Substitutions in a nanobody against sirohydrochlorin cobaltochelatase

The target is sirohydrochlorin cobaltochelatase from Betaproteobacteria, or possibly one domain of it.

Target sequence: MTGLILFAHGARDPRWAQPFRRLQMMLSEQQPQHQVALAYLELMSPRLPDAVAAMVAQGITHIDIAPMFLGVGAHMRDDFPAIMAELNIQYPHVELAVLPVLGESEELLQRIADWVMQGVKG

Starting nanobody sequence: EVQLVESGGGVVQPGGSLRLSCAASGFPVRNDLMAWYRQAAGIERELIASITSSGRTIYVDSVKGRFTISRDNSENTMYLQMNSLRAEDTGLYYCARIQFFKFNLIYWGQGTLVTVSS

Modelled complex:
């Protein structure tokens, strides 16, 4: 039994999250045995601790966190580790794993480059 | 090569103090989450204290007010000041470097033994 949290920055306008909601739906259809949720660093709900708490309340003991960022900025270098340390103390029985940021995938970068070049043509 | 070397463990009476050191090499301690874990006999390692890049500290409730994590960036060393020690603090203390965005890769030291007994 595995949880998956798509972890995104958040924005004041909730329409900003529409692509992540679409991604959540796609992942849920591909992996119906996974519970797939969205969580945000700031400005939107739920925040990451709240999303983890909800999955734990459902009996999930293994949660993968997928950061929806191309890279790791200074904000994420400090705030995210602090959040994770608090969660590990609060839930020592839950395995919390963090996937690499999107920019670590050469395959994804190639797909982005292809997409950009299609747009340049027109 | 990443290395973490703990020192400062020993035998102390209840109510006493110890200061643990973790000398790091191969990376700057200020760049990652650094932590102390404790392992009592027959129990899994537990996270007890951590310090972020900006110096924010996080503690498990059982050590709050008694233990202080700190670091010296110029010496590339992390510390754990342990005061008001209790028998239940006995165990092997590990320094750890945690890289969340590298699939939760954790680098461990070899540990330093703390024994609290009368």
């Amino acid at each position: 039994m595995t949880g998956l949290i798509l972890f995104a920055h958040g924005a004041r306008d909730p329409r900003w999250a529409q692509p992540f909601r679409r991604l959540q739906m796609m992942l849920s259809e591909q992996q119906p045995q996974h519970q797939v949720a969205l969580a945000y660093l700031e400005l939107m709900s739920p925040r990451l601790p709240d999303a983890v708490a909800a999955m734990v309340a459902q009996g999930i003991t293994h949660i993968d966190i997928a950061p929806m960022f191309l890279g790791v900025g200074a904000h994420m270098r400090d705030d995210f580790p602090a959040i994770m340390a608090e969660l590990n103390i609060q839930y020592p029985h839950v395995e919390l794993a963090v996937l690499p940021v999107l920019g670590e995938s050469e395959e994804l970068l190639q797909r982005i480059a292809d997409w950009v070049m299609q747009g340049v043509k027109g | 090569e990443v290395q973490l070397v703990e020192s400062g463990g020993g035998v102390v009476q209840p109510g006493g103090s110890l200061r643990l050191s973790c000398a790091a090499s191969g990376f700057p301690v200020r760049n990652d989450l650094m932590a102390w874990y404790r392992q009592a006999a027959g129990i899994e390692r537990e996270l007890i204290a951590s310090i972020t890049s900006s110096g924010r500290t996080i503690y498990v409730d059982s050590v709050k007010g008694r233990f202080t994590i700190s670091r010296d960036n110029s010496e590339n060393t992390m510390y754990l000041q342990m005061n008001s020690l209790r028998a239940e603090d006995t165990g092997l203390y590990y320094c750890a470097r945690i890289q969340f965005f590298k699939f939760n890769l954790i680098y461990w030291g070899q540990g330093t033994l703390v024994t609290v007994s009368s």

The site on the target spans a helical stretch from Met76 to Ile89 and a strand and loop from Leu96 to Val101, along with Val72 and Glu104. Numbering runs sequentially along each chain, without an antibody scheme. All structures and binding effects here are computed, and none has been tested by experiment. Each candidate is made from the best nanobody so far, the incumbent, and compared with it.

Is predicted binding gained or reduced with Ile58 to Asn in CDR2?

Result: Reduced. Ile58 rests against the target's Ala82 and Glu86, and a polar amide probably covers this helix surface less well. The candidate cannot be placed reliably, and the starting design stays.

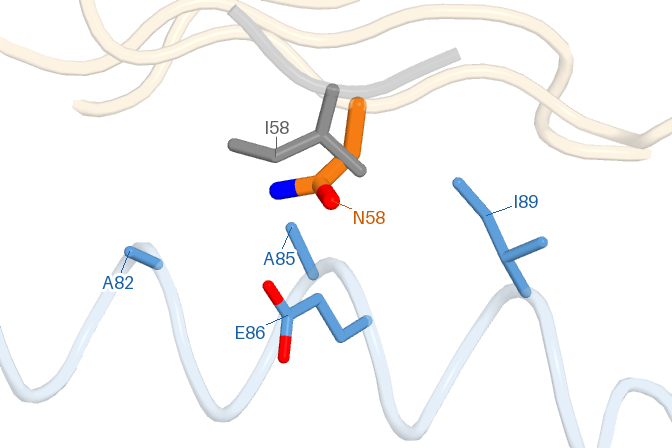
Ile58 to Asn near target Ala82, Ala85, Glu86 and Ile89, with the old side chain gray, the new one orange and target residues blue. Dashes in these pictures mark polar contacts in a single prediction; only those that persist from model to model count as bonds in the text.

What's the likely effect of Phe103 to Gly in CDR3?

Result: A predicted gain in binding. The ring lies against target Leu99 and Pro100, which glycine only grazes. Nearby, binder Phe101 gains a backbone hydrogen bond with target Val101, though it loses target Val98 and binder Asn104 loses its bond to target Leu96. Glycine's flexibility may let the loop settle better. Gly103 is carried forward.

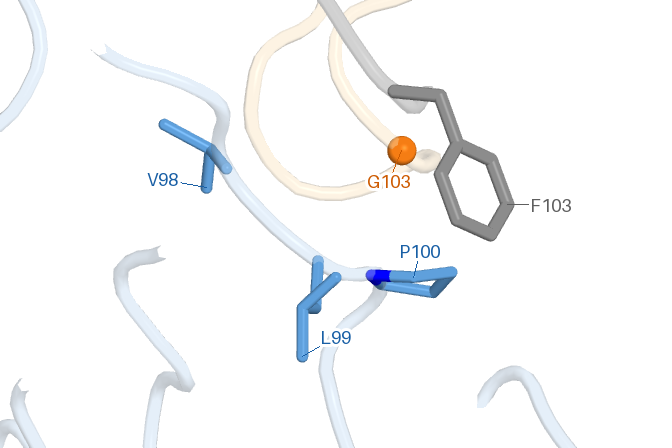
Phe103 to Gly beside target Val98, Leu99 and Pro100.

Is Asn104 to Gln in CDR3 predicted to strengthen or weaken binding?

Result: Predicted to strengthen it. In the incumbent, Asn104 hardly reaches target Leu96 and Val98. Glutamine, one carbon longer, rests on Val98 and hydrogen-bonds to its backbone through both main chain and side chain, suggesting that the extra reach suits this strand. Binder Phe101 also trades target Pro67 for Arg77. Gln104 joins the incumbent.

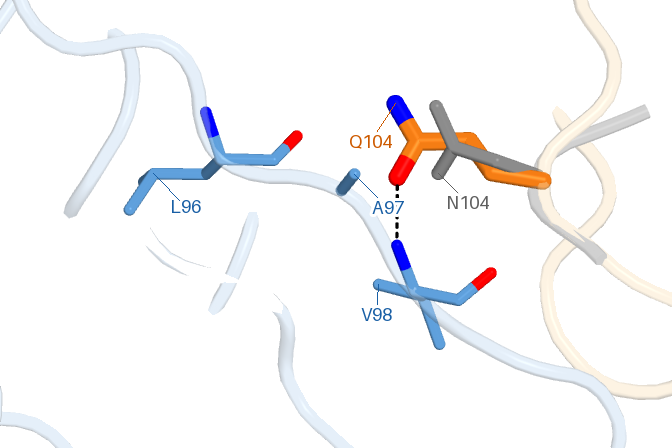
Asn104 to Gln beside target Leu96, Ala97 and Val98.

Is predicted binding gained or reduced with Ser54 to Arg in CDR2 plus Phe101 to Gly in CDR3?

Result: Greatly reduced, with no dependable pose. In the incumbent, Ser54 hydrogen-bonds to target Asp78, while Phe101 nestles among target Val72, Met76, Arg77, Phe80 and Val101. Losing the hydroxyl, the ring or both could be responsible.

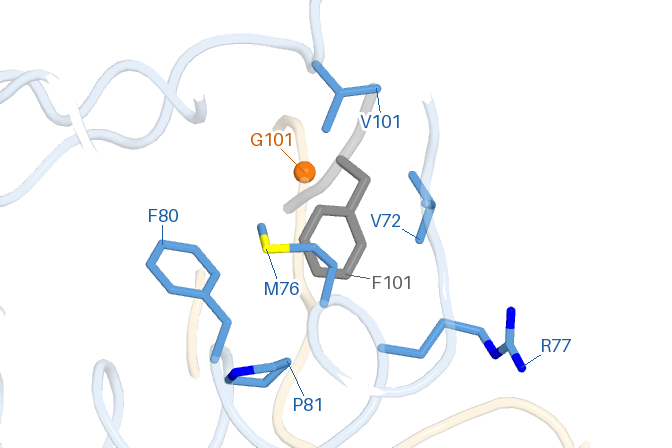
Phe101 to Gly among target Val72, Met76, Phe80 and Val101.

What's the likely effect of Phe101 to Arg alone?

Result: A large predicted loss in binding. No reliable complex emerges, plausibly because a charged side chain is a poor match for the mostly nonpolar patch that holds the ring.

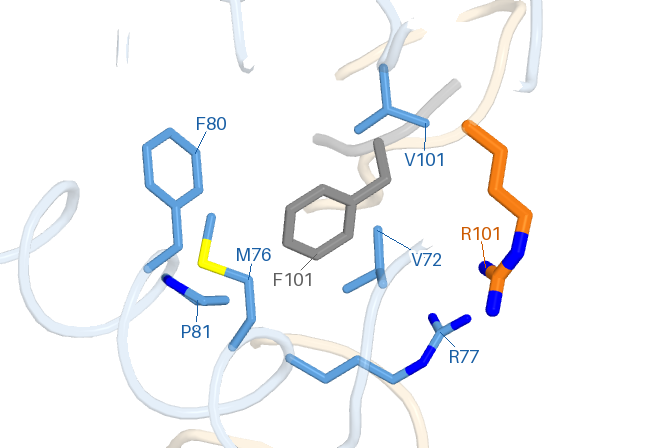
Phe101 to Arg, overlaid on the earlier pose, near target Val72, Met76 and Phe80.

Is Gly103 to Pro predicted to strengthen or weaken binding?

Result: Predicted to weaken it sharply. Gly103 only brushes target Val98, Leu99 and Pro100, so it has little packing to lose. The candidate's placement is uncertain, but proline's rigid backbone may forbid a loop shape that glycine allows.

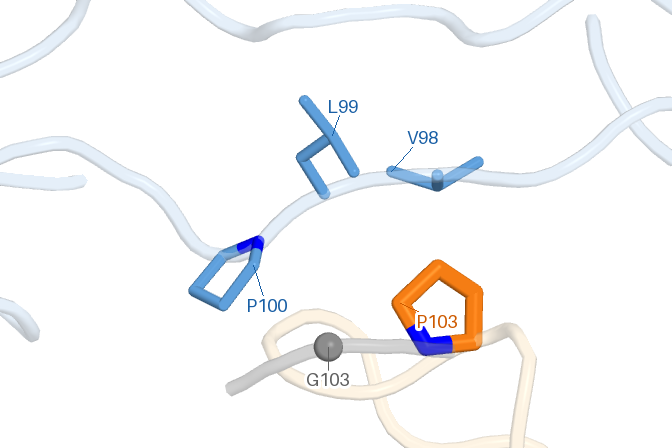
Gly103 to Pro, overlaid on the earlier pose, beside target Val98, Leu99 and Pro100.

Is predicted binding gained or reduced with Phe101 to Thr?

Result: Greatly reduced, and no convincing pose is found. Small and partly polar, threonine probably cannot fill the ring's place between target Val72, Met76 and Phe80.

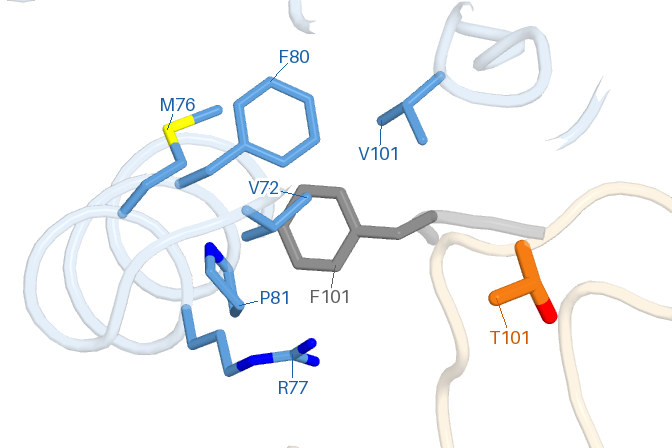
Phe101 to Thr, overlaid on the earlier pose, near target Val72, Met76 and Phe80.

What's the likely effect of Lys102 to Gly with Gly103 to Arg, both in CDR3?

Result: A large predicted loss in binding. Lys102 leans on target Glu104, whereas Gly102 merely skims target Pro100 and Arg103 finds no lasting partner. Binder Ser53 also loses its bonds to target Asp78, and binder Phe101 its contact with target Arg77. The two substitutions' effects cannot be separated.

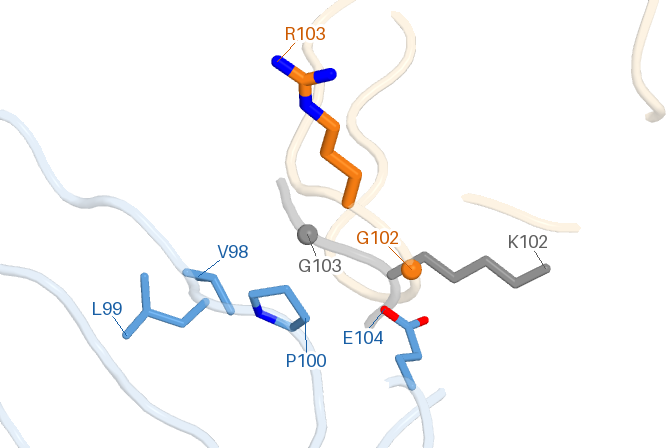
Lys102 to Gly and Gly103 to Arg near target Val98, Leu99, Pro100 and Glu104.

Is Ser53 to Asn in CDR2 with Phe100 to Thr in CDR3 predicted to strengthen or weaken binding?

Result: Predicted to weaken it. Asn53 gives up serine's hydrogen bonds to target Asp78. Thr100 keeps target Phe80 and Pro81 but falls short of Met84 and Val98, and binder Gln104 loses its bonds to that valine. New packing elsewhere apparently does not compensate, and either substitution may contribute.

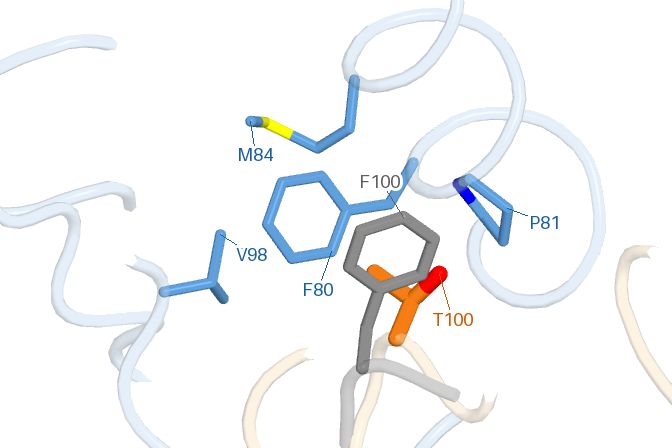
Phe100 to Thr among target Phe80, Pro81, Met84 and Val98.

Is predicted binding gained or reduced with Pro28 to Ala and Asn31 to Asp?

Result: Neither; it's about unchanged. These CDR1 positions make no sustained contact with the target before or after, and the incumbent stays.

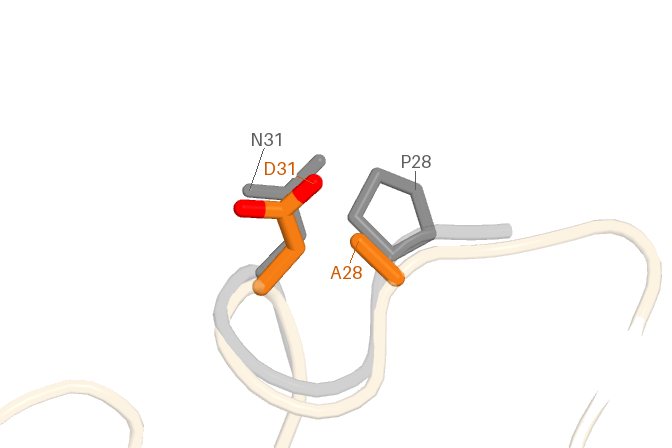
Pro28 to Ala and Asn31 to Asp, with no target residue close enough to draw.

What's the likely effect of Leu33 to Ile in CDR1?

Result: A large predicted loss in binding. Both isomers sit against target Pro81, although binder Gln104 loses its side-chain bond to target Val98. Branching nearer the backbone may disturb the fit, but the contacts do not explain so large an effect.

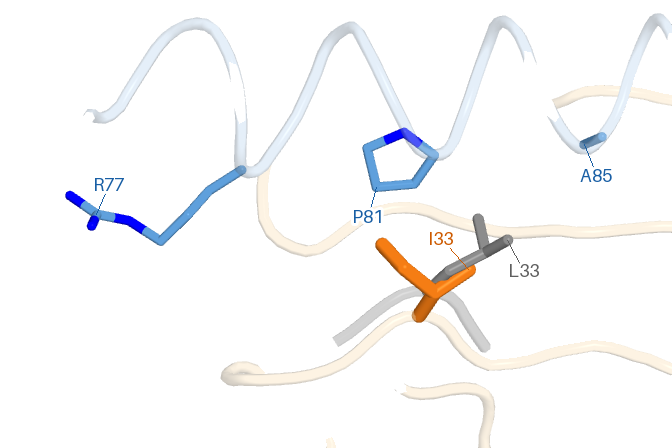
Leu33 to Ile near target Arg77, Pro81 and Ala85.

Is Lys102 to Gly with Gln104 to Asn predicted to strengthen or weaken binding?

Result: Predicted to weaken it greatly, leaving no trustworthy pose. The pair removes the side chain touching target Glu104 and shortens the one bonded to target Val98. The earlier advantage of glutamine suggests that the shortening contributes.

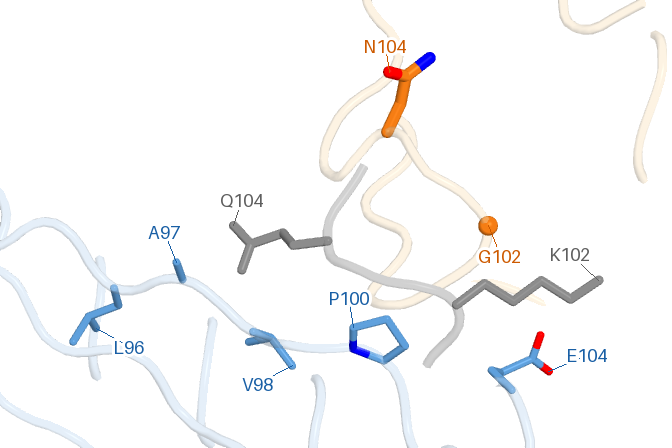
Lys102 to Gly and Gln104 to Asn, overlaid on the earlier pose, near target Val98, Pro100 and Glu104.

Is predicted binding gained or reduced with Ser53 to His?

Result: Neither; it's much the same. Histidine loses serine's side-chain bond to target Asp78 but keeps the one from the backbone, so the hydroxyl seems dispensable. The incumbent retains serine.

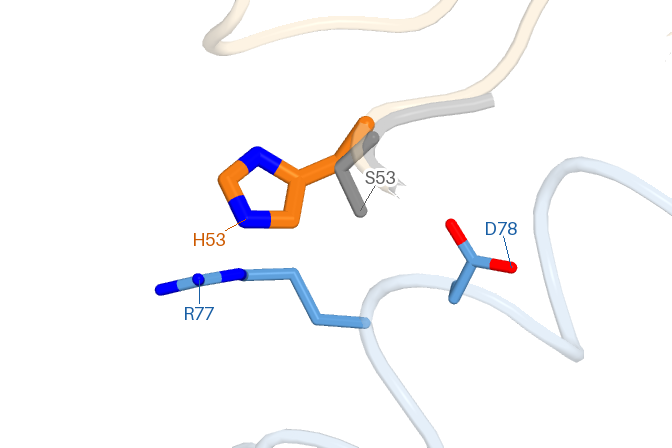
Ser53 to His beside target Arg77 and Asp78.

What's the likely effect of Phe101 to Asn with Gly103 to Ala?

Result: A large predicted loss in binding, with the pose left uncertain. A small amide probably suits the nonpolar patch around target Val72 and Phe80 poorly, and alanine may also restrict the loop. Neither is tested alone.

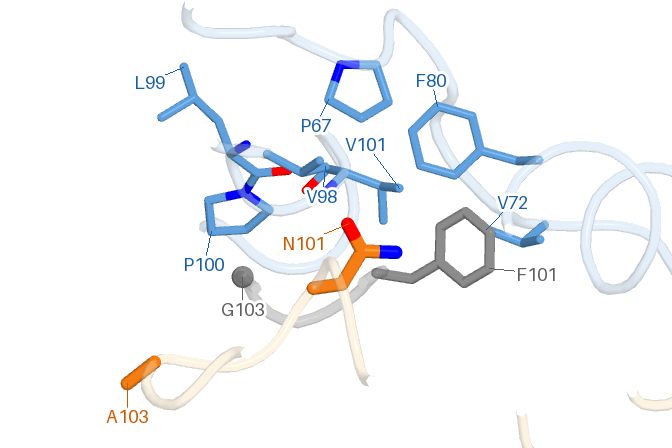
Phe101 to Asn and Gly103 to Ala, overlaid on the earlier pose, near target Val72, Phe80, Pro100 and Val101.

Is Gln99 to Glu in CDR3 predicted to strengthen or weaken binding?

Result: Neither; predicted binding stays about the same. Both side chains lack a consistent partner on the target, so the added charge seems to matter little. Gln99 stays.

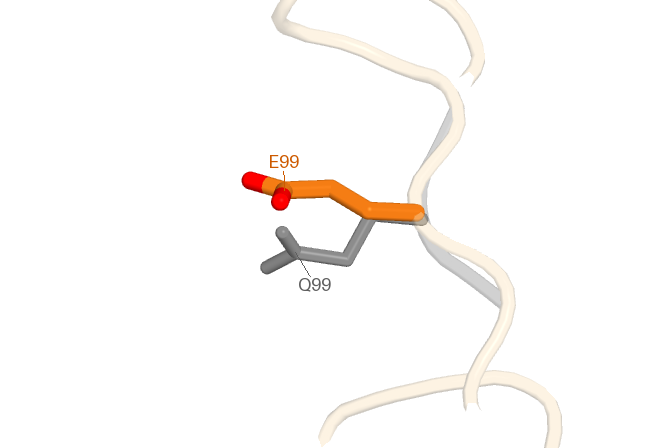
Gln99 to Glu, with no target residue near enough to show.

Is predicted binding gained or reduced with Thr52 to Leu in CDR2?

Result: Reduced. Leucine keeps contact with target Ala82 and adds Pro81, but lacks threonine's hydroxyl for bonding to Asp78. Binder Ser53 loses its backbone bond to that aspartate, and binder Phe101 slips off target Phe80 and Val101. A small polar residue here may help seat both loops.

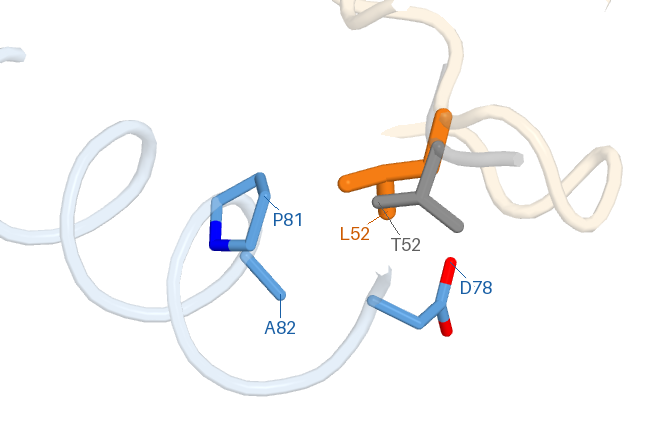
Thr52 to Leu beside target Asp78, Pro81 and Ala82.

What's the likely effect of Phe101 to Met with Lys102 to Gly?

Result: A large predicted loss in binding. The nanobody adopts a different pose, with Met101 against target Gln24 instead of the ring's patch, and Gly102 lacking lysine's contact with target Glu104. Being nonpolar may not suffice at position 101, though the missing lysine could also be responsible.

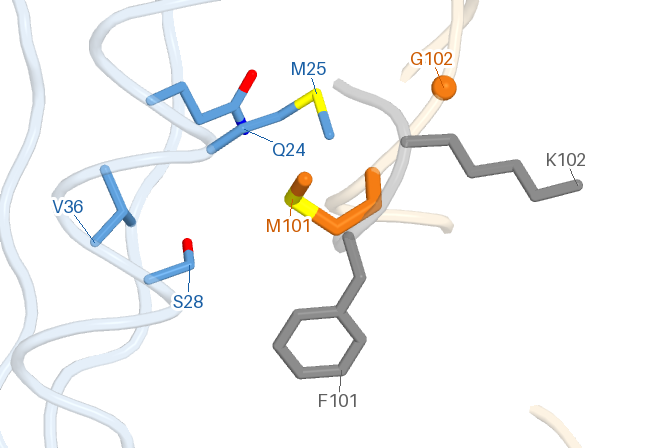
Phe101 to Met and Lys102 to Gly, with the old binder overlaid on the new pose, near target Gln24, Met25, Ser28 and Val36.

Is Gln104 to Trp predicted to strengthen or weaken binding?

Result: Predicted to weaken it. Tryptophan spreads over target Pro81, Met84 and Val98 but forfeits both hydrogen bonds to the valine. Binder Phe100 trades target Met84 for Arg77, and binder Ser53 loses its bonds to target Asp78, suggesting that the bulky ring crowds the interface.

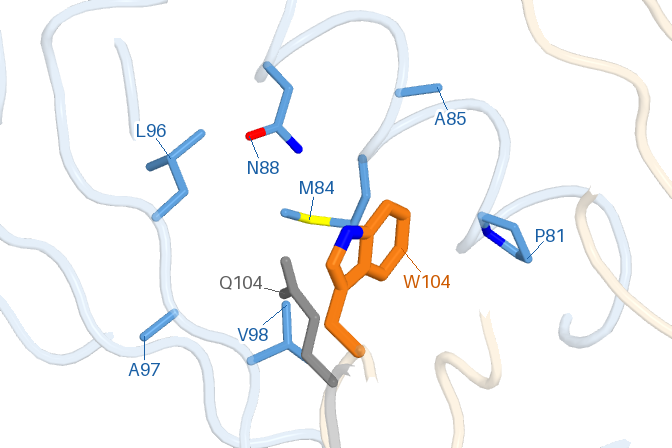
Gln104 to Trp among target Pro81, Met84 and Val98.

Is predicted binding gained or reduced with Arg30 to Asn in CDR1 plus Leu105 to Lys in CDR3?

Result: Gained. Neither position touches the target consistently before or after, so the contacts offer no explanation, and neither substitution can be credited alone. Both are kept.

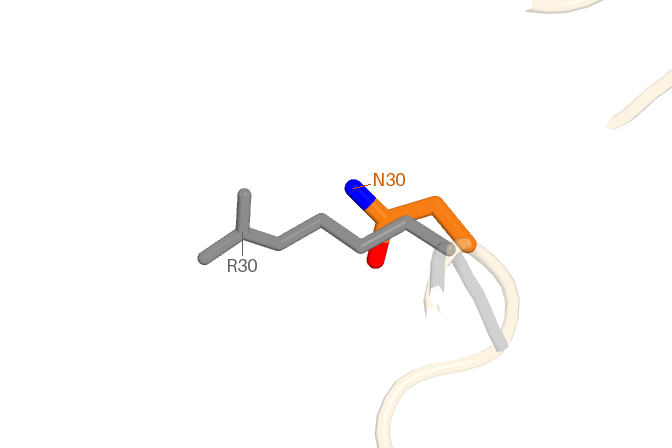
Arg30 to Asn, with no target residue close enough to draw.

The best design overall combines Arg30 to Asn, Phe103 to Gly, Asn104 to Gln and Leu105 to Lys. It is predicted to bind far better than the start, with a confidently modeled interface.

Final nanobody sequence: EVQLVESGGGVVQPGGSLRLSCAASGFPVNNDLMAWYRQAAGIERELIASITSSGRTIYVDSVKGRFTISRDNSENTMYLQMNSLRAEDTGLYYCARIQFFKGQKIYWGQGTLVTVSS

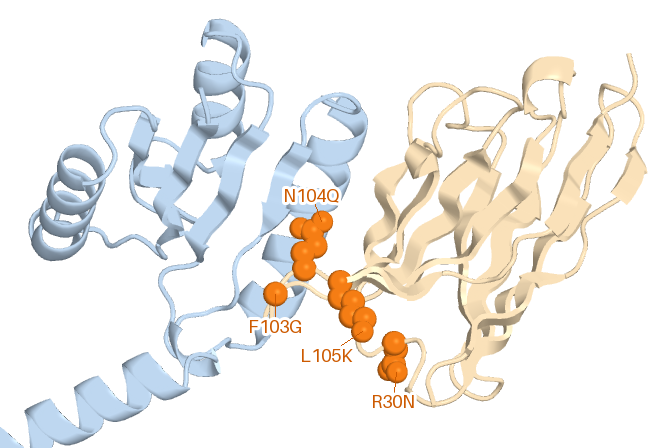
The final complex, with the target pale blue, the binder pale orange and side chains that differ from the start as orange spheres.

Against this target, the predictions favor a CDR3 with aromatic rings on the nonpolar surface around target Phe80. Every candidate replacing binder Phe101 fares far worse, while the case for Phe100 rests on one paired substitution. They also favor a flexible Gly103, and Gln104 to reach the backbone of target Val98. Binder Lys102, beside target Glu104, seems worth keeping, though it is never changed alone.

Along the target's helix, the favored binder offers hydroxyls at Thr52 and Ser54 and the backbone of position 53 to target Asp78, while its Arg56 forms salt bridges with target Asp78 and Asp79. Nonpolar binder residues Leu33, Leu47, Ile58 and Val60 cover the helix from Pro81 to Ile89. In the binder, the predictions disfavor small or charged residues at 101, proline at 103, a shorter or much bulkier side chain at 104, leucine at 52, asparagine at 58 and even isoleucine at 33.